The target was an F-box domain-containing protein from Aspergillus subgen. Circumdati.

Target sequence: MEVPMGCFTKIPMEILLEIASLLDIKCLSNLLAANEDIAAHCLHLVTLPRLVHVIQQIDIDSLMNLLIVGIEPNTTDSEGNTLLAIAMKRSETVEENVPQNGEERAKEKPRQSDKLPELIALLLLCDADPKLPNRYNRLPLDFASLEILKNRELCAALYEEGARVTDLATVGRIYEFYEEASTKT

Starting binder: MLDIELQEAIAFAIIFSDNPEAIEKKLKEIGSPEELIEDILEILAEDEDPPYFVIKRLKEIKKEVR

Computed backbone of the complex, before any changes:
Amino acid sequence: MEVPMGCFTKIPMEILLEIASLLDIKCLSNLLAANEDIAAHCLHLVTLPRLVHVIQQIDIDSLMNLLIVGIEPNTTDSEGNTLLAIAMKRSETVEENVPQNGEERAKEKPRQSDKLPELIALLLLCDADPKLPNRYNRLPLDFASLEILKNRELCAALYEEGARVTDLATVGRIYEFYEEASTKT
Amino acid sequence: MLDIELQEAIAFAIIFSDNPEAIEKKLKEIGSPEELIEDILEILAEDEDPPYFVIKRLKEIKKEVR
């Protein structure tokens, strides 16, 4: 059946593609989620760099829209990293915000880093596979920060889907976290 | 291979146990891997909210080391 898209049905597909190509990924994801015909013609505009950007911004809503419209959850970058591995790598590059310089950062930063576990859980819900190694035989969990590794519920979900570590450096980081935690509670 | 899997499971046991000091003590004792796993499982079973994903993993590893 025809999708009711008033003004969009009056636009030639070539013009629609040109407009869609100018949208940032957040706007594009909303447009694709709103109309299956547009998604069928414009999904190729969702390139890997744009997906990586969505993950790096921890933009759960955009990622959800893109997965719903058919973006492959196990797509990989040039090193063979799945989206899940890229999300885990993001946890490593979420540096501890420098509190001394970060009065503004203190107001804004917790929202994005607090949502990364939710983004990872969304990927798992959408059949992202934590068992897929990259070209260097590293699994997604090998890239996880200590904050991800100490998230009990997320780690339980990852293990249920078969996630493992293959790298002793990751195990060593877990032991370092234990030393910090054991001095208190 | 088996060594890293056991080390991983023990690290998570330490992180999520109510009594990580008891686990550390067992790591320093001389014994078989099977005895170590059994002792850690006993410690974890006494937690108020046991980390069941770790317990499951330790039981799987125990079957491998027999």

Nothing was measured at the bench; all structures and effects on binding were computed predictions.

The first design, Phe12→Val/Pro50→Leu/Arg57→Lys, loosened the binder's predicted hold relative to the start. The binder's Phe12 had rested against target Leu149, Cys155 and Tyr159, its Pro50 backbone had hydrogen-bonded to target Arg152, and its Arg57 had touched target Tyr159 and Arg164. The variant could not be placed reliably. Valine may have been too small to replace the ring, though any of the swaps could have contributed.

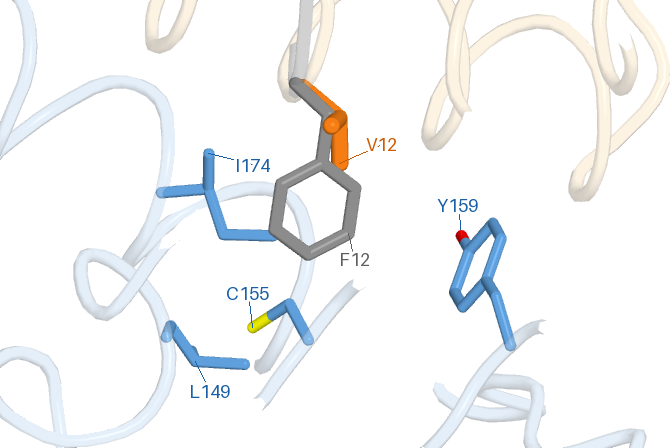
Phe12→Val overlaid on the earlier pose, with the old side chain gray, the new one orange, and target Leu149, Cys155, Tyr159 and Ile174 blue. Only one of the repeated predictions is pictured each time, with dashes for its possible hydrogen bonds; only those that persist from model to model count as bonds in the text.

With Phe16→Asp, predicted affinity fell sharply. In the binder's first helix, Phe16 had lain along target Lys150, Asn151 and Arg152. An acid might seem a natural partner for those basic residues, but no convincing binding arrangement emerged. This patch probably preferred a broad ring against the hydrocarbon stems of its lysine and arginine.

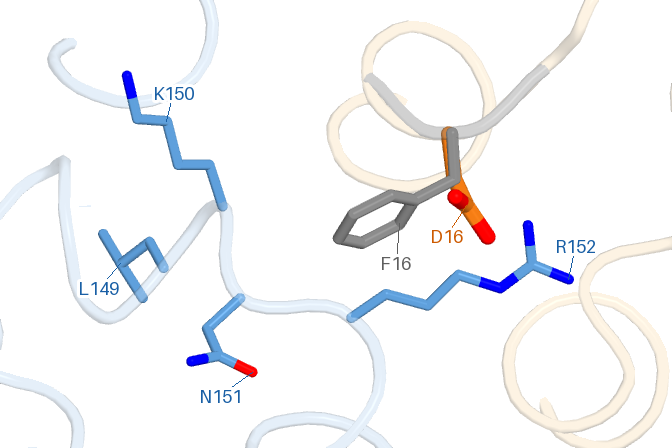
Phe16→Asp overlaid on the earlier pose, beside target Leu149, Lys150, Asn151 and Arg152.

Ile14→Leu improved on the starting binder's computed affinity. Both versions of this first-helix residue sat against target Tyr175 and Tyr178, but the binder's Ile10 now reached Tyr175 too. Moving the side chain's branch point may have let the helix settle more comfortably against the rings. This design became the current lead.

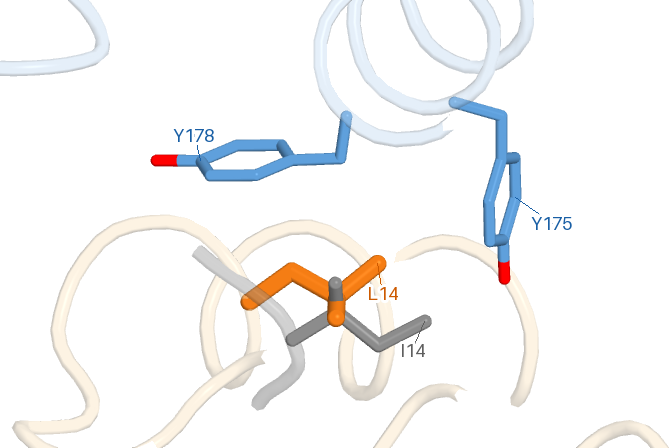
Ile14→Leu beside target Tyr175 and Tyr178.

Next came Ile4→Phe/Glu24→Leu, which raised predicted affinity far above the current lead's. The binder's Ile4 had touched target Leu168 and Val171, and phenylalanine added Val165, Thr166 and Asp167. On the binder's second helix, Leu24 kept the contact with target Tyr178 and added Glu179, while Glu21 gained a hydrogen bond to target Thr185. Replacing an acid with a greasy side chain near target Glu179 plausibly helped, though neither swap was tested alone. Both were carried forward.

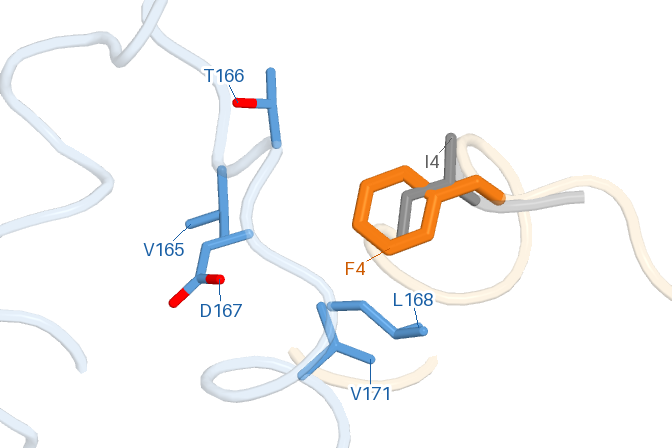
Ile4→Phe among target Val165, Thr166, Asp167, Leu168 and Val171.

Introduced into the current lead, Glu8→Met/Glu21→Ala badly impaired modelled binding. The binder's Glu8, on the first helix, had hydrogen-bonded to target Tyr159 and the backbone of Val165. Methionine kept only nonpolar contact with target Val165 and Val171, and binder Ala21 let go of target Ser182 and Thr185. Losing the Glu8 bonds was a likely cost, despite a new salt bridge from binder Glu5 to target Arg164.

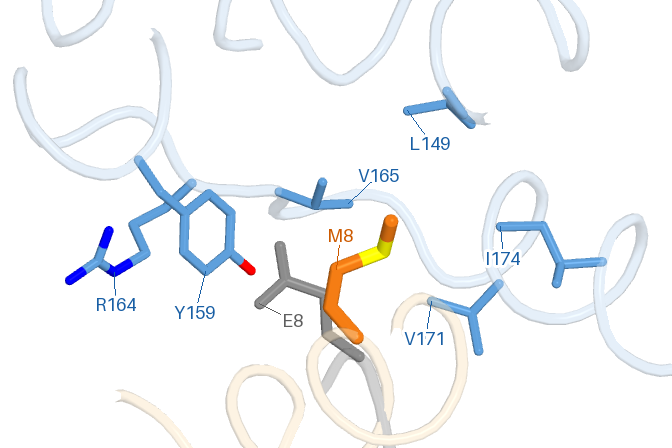
Glu8→Met near target Tyr159, Arg164, Val165 and Val171.

Incorporating Glu21→Asp/Asp49→Asn greatly reduced expected affinity. The binder's shorter Asp21 made no lasting contact, while Asn49, in a loop, kept its backbone hydrogen bond to target Arg152 but lacked the charge for a salt bridge. The binder also shifted, and its Glu8 lost the bond to target Tyr159. The salt bridge may have helped hold it in register.

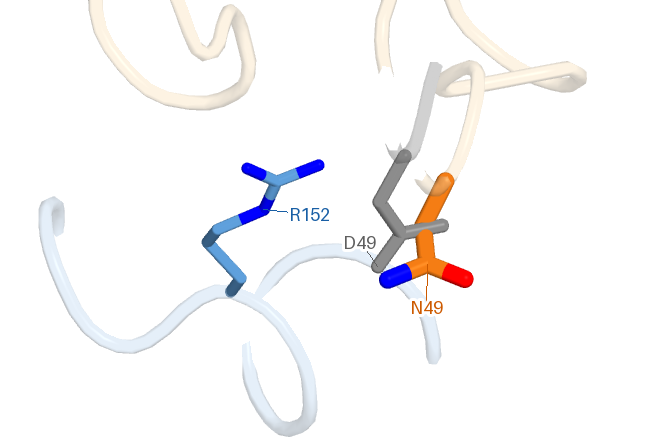
Asp49→Asn beside target Arg152.

Ile15→Asn/Pro51→Leu left the predicted grip much looser than the current lead's. The binder's Ile15 had nestled among target Leu149, Lys150, Ile174 and Tyr178, whereas its loop residue Pro51 only grazed target Arg152. There was no dependable pose to inspect, but putting a polar amide in that largely oily site seemed the likelier problem.

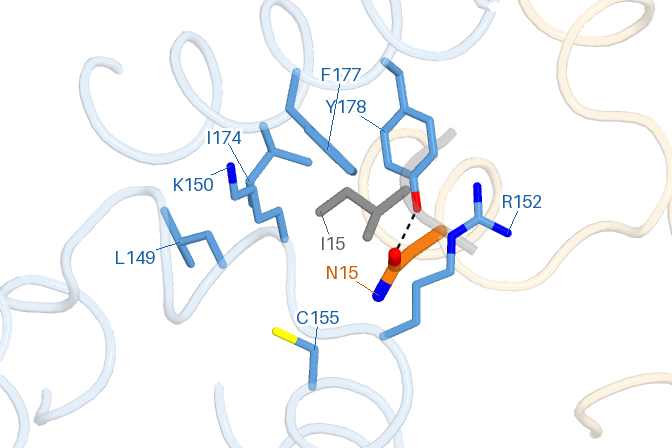
Ile15→Asn among target Leu149, Lys150, Ile174, Phe177 and Tyr178.

With Phe4→Val/Leu14→Ile, computed affinity stayed about where it was. The binder's Val4 retained only target Thr166 and Leu168, and its Ile14 still met target Tyr175 and Tyr178. Contacts thinned elsewhere too, including binder Pro20 against target Tyr178. They did not explain why undoing the earlier gain at position 14 was tolerated, but position 4 apparently did not require a ring. The current lead was kept.

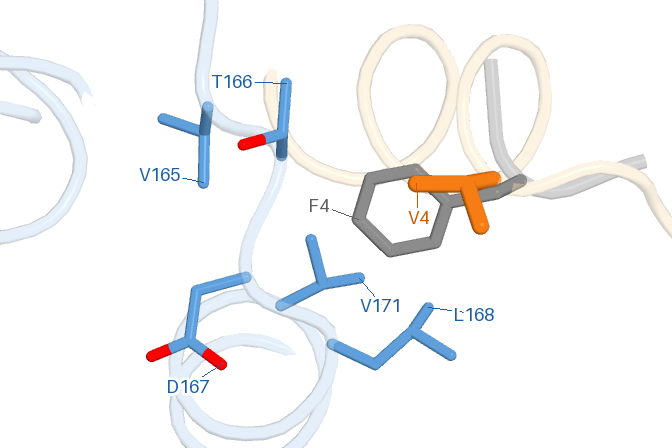
Phe4→Val beside target Val165, Thr166, Asp167, Leu168 and Val171.

Gln7→Leu brought a steep decline from the current lead in predicted affinity. The binder's Gln7, on the first helix, had made a backbone hydrogen bond to target Tyr175, and the variant's placement was uncertain. Leucine offers the same backbone groups, so that contact did not account for the drop.

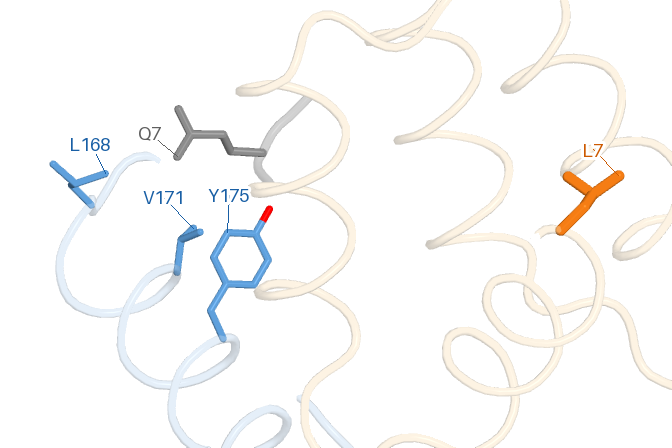
Gln7→Leu overlaid on the earlier pose, near target Leu168, Val171 and Tyr175.

The next design was Gln7→Leu/Phe12→Met/Phe16→Leu, and its modelled affinity was far lower than the current lead's. The binder's Phe12 had covered target Leu149, Cys155, Tyr159 and Val165, and its Phe16 had spanned target Lys150 to Arg152, plus Cys155. No trustworthy complex emerged. The replacements may have fitted less well than flat rings, but Gln7→Leu had caused a large drop alone, leaving their share unclear.

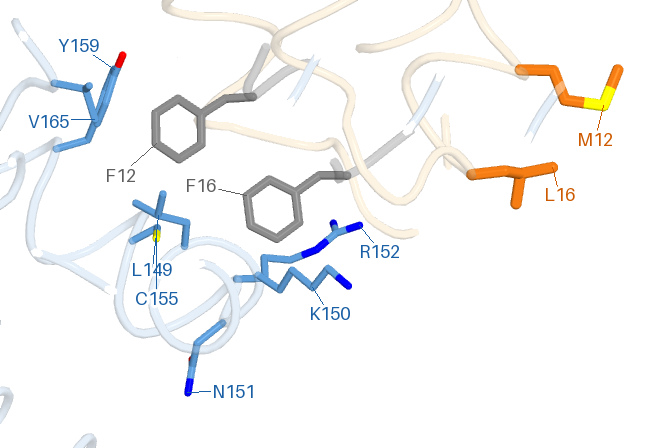
Phe12→Met/Phe16→Leu overlaid on the earlier pose, near target Leu149, Lys150, Arg152, Cys155 and Tyr159.

Placed in the current lead, Glu8→Tyr severely weakened predicted binding. The binder's glutamate had tied target Tyr159 and the Val165 backbone together through hydrogen bonds, close to target Arg164. With tyrosine, the binder found no clear seat. A bulky, neutral ring probably could not reproduce the carboxylate's bonds, just as methionine had not.

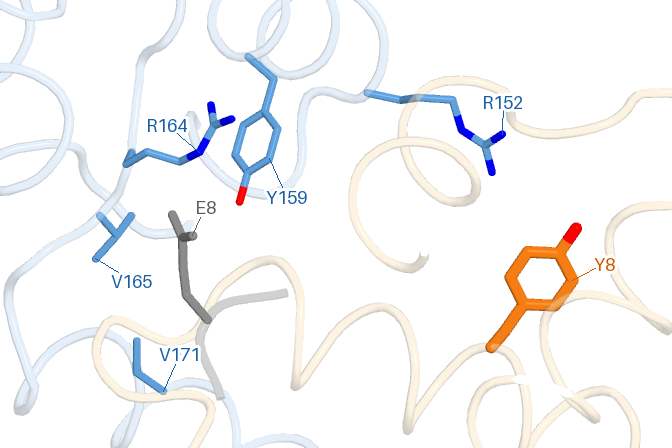
Glu8→Tyr overlaid on the earlier pose, beside target Tyr159, Arg164, Val165 and Val171.

Adding Phe4→Lys/Pro51→Arg cut expected affinity heavily. The binder's Lys4 hydrogen-bonded to the backbone of target Thr166 and still touched Leu168, but gave up Val165, Asp167 and Val171. Binder Arg51 merely brushed target Ala156. Meanwhile, binder Glu8 lost its bond to target Tyr159, and binder Phe12 parted from target Leu149 and Cys155, suggesting that one or both new charges had disturbed the centre of the interface.

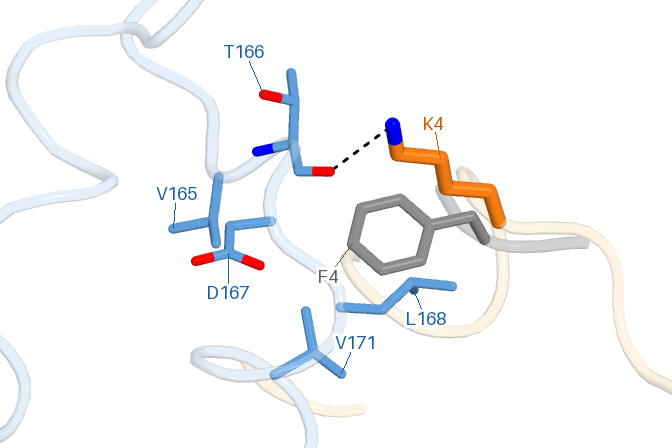
Phe4→Lys among target Val165, Thr166, Asp167, Leu168 and Val171.

Gln7→Leu/Glu21→Lys/Leu27→Lys made the predicted hold tighter than the current lead's. The binder's Leu7 kept the backbone bond to target Tyr175 and now leaned on that residue, as did Lys27 from the second helix, where leucine had made no stable contact. Binder Lys21 still touched target Ser182 but lost the bond to Thr185. The added positive charge may have suited the region around target Glu179. Since Gln7→Leu had fared badly alone, its effect seemed to depend on its companions. All three swaps were carried forward.

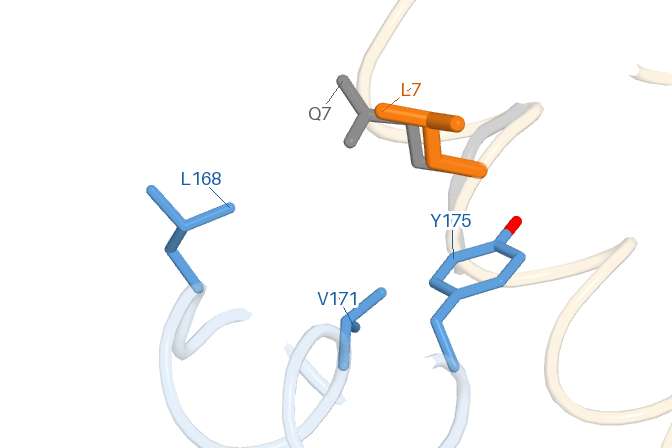
Gln7→Leu beside target Leu168, Val171 and Tyr175.

With Phe4→Ile/Glu8→Met/Ala11→Tyr, computed affinity plunged. The binder's Phe4 had touched target Thr166, Leu168 and Val171, and its small Ala11 had sat against target Ile174. The new contacts could not be assigned with confidence. Tyrosine may have crowded the alanine's space, and methionine again removed the Glu8 carboxylate, but these effects could not be separated.

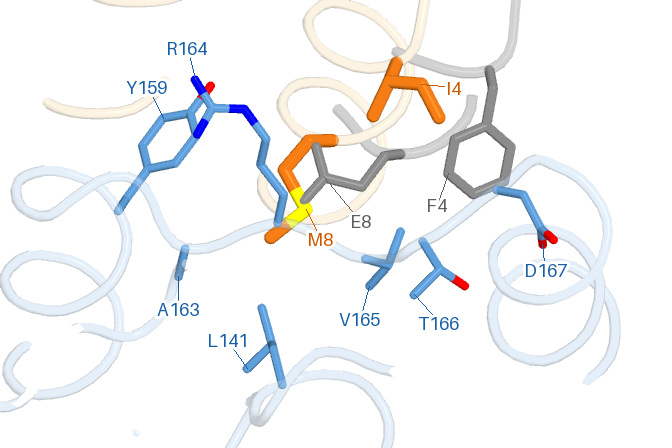
Phe4→Ile/Glu8→Met near target Tyr159, Arg164, Val165, Thr166 and Asp167.

Leu14→Phe/Pro20→Leu/Lys21→Leu marked a large decline in predicted affinity from the current lead. The binder's Phe14 still met target Tyr175 and Tyr178, and its Leu21 still met target Ser182. However, binder positions 20 and 24 both lost touch with target Tyr178. The larger ring or the loss of proline may have nudged the second helix away.

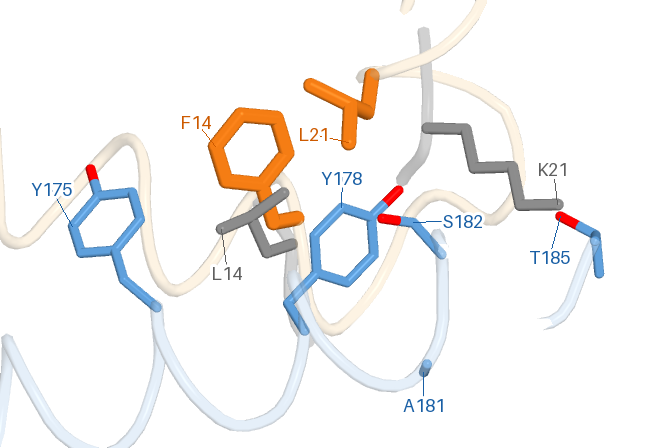
Leu14→Phe/Lys21→Leu beside target Tyr175, Tyr178, Ala181, Ser182 and Thr185.

The best design overall carried Ile4→Phe/Gln7→Leu/Ile14→Leu/Glu21→Lys/Glu24→Leu/Leu27→Lys. It had a confidently modelled interface and was predicted to bind far better than the start.

Final binder: MLDFELLEAIAFALIFSDNPKAILKKKKEIGSPEELIEDILEILAEDEDPPYFVIKRLKEIKKEVR

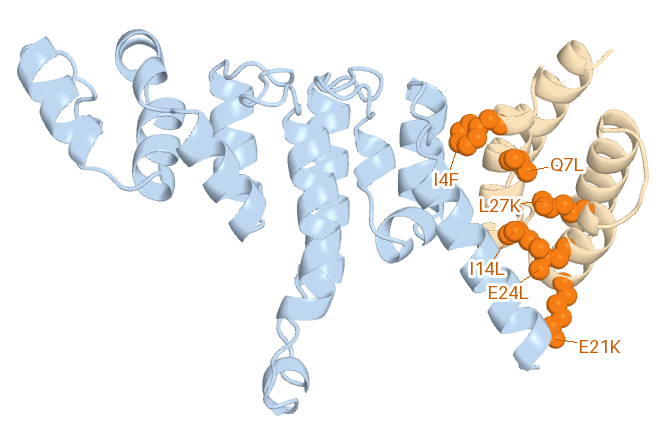
The final complex, with the target pale blue, the binder pale orange, and side chains that differ from the start as orange spheres.

The predictions favored a binder whose first helix presented a mostly hydrophobic face: rings at 12 and 16 for the target surface from Leu149 to Tyr159, isoleucine at 15 and a small alanine at 11 against target Ile174, and leucine at 14 against target Tyr175 and Tyr178. Binder position 4 suited a nonpolar residue near target Leu168, not necessarily an aromatic one. The favored polar anchors were binder Glu8, bonded to target Tyr159 and Val165, and binder Asp49, paired with target Arg152. On the second helix, the best combination replaced acids with Leu24 and Lys21, added Lys27 and kept Pro20.

The predictions argued most directly against aspartate at binder position 16, tyrosine at 8, and leucine at 7 without the accompanying lysines. Combined swaps also cautioned, less conclusively, against losing the ring at 12 or the charge at 49, and against polarity at 15, bulk at 11 or 14, and positive charge at 4 or 51.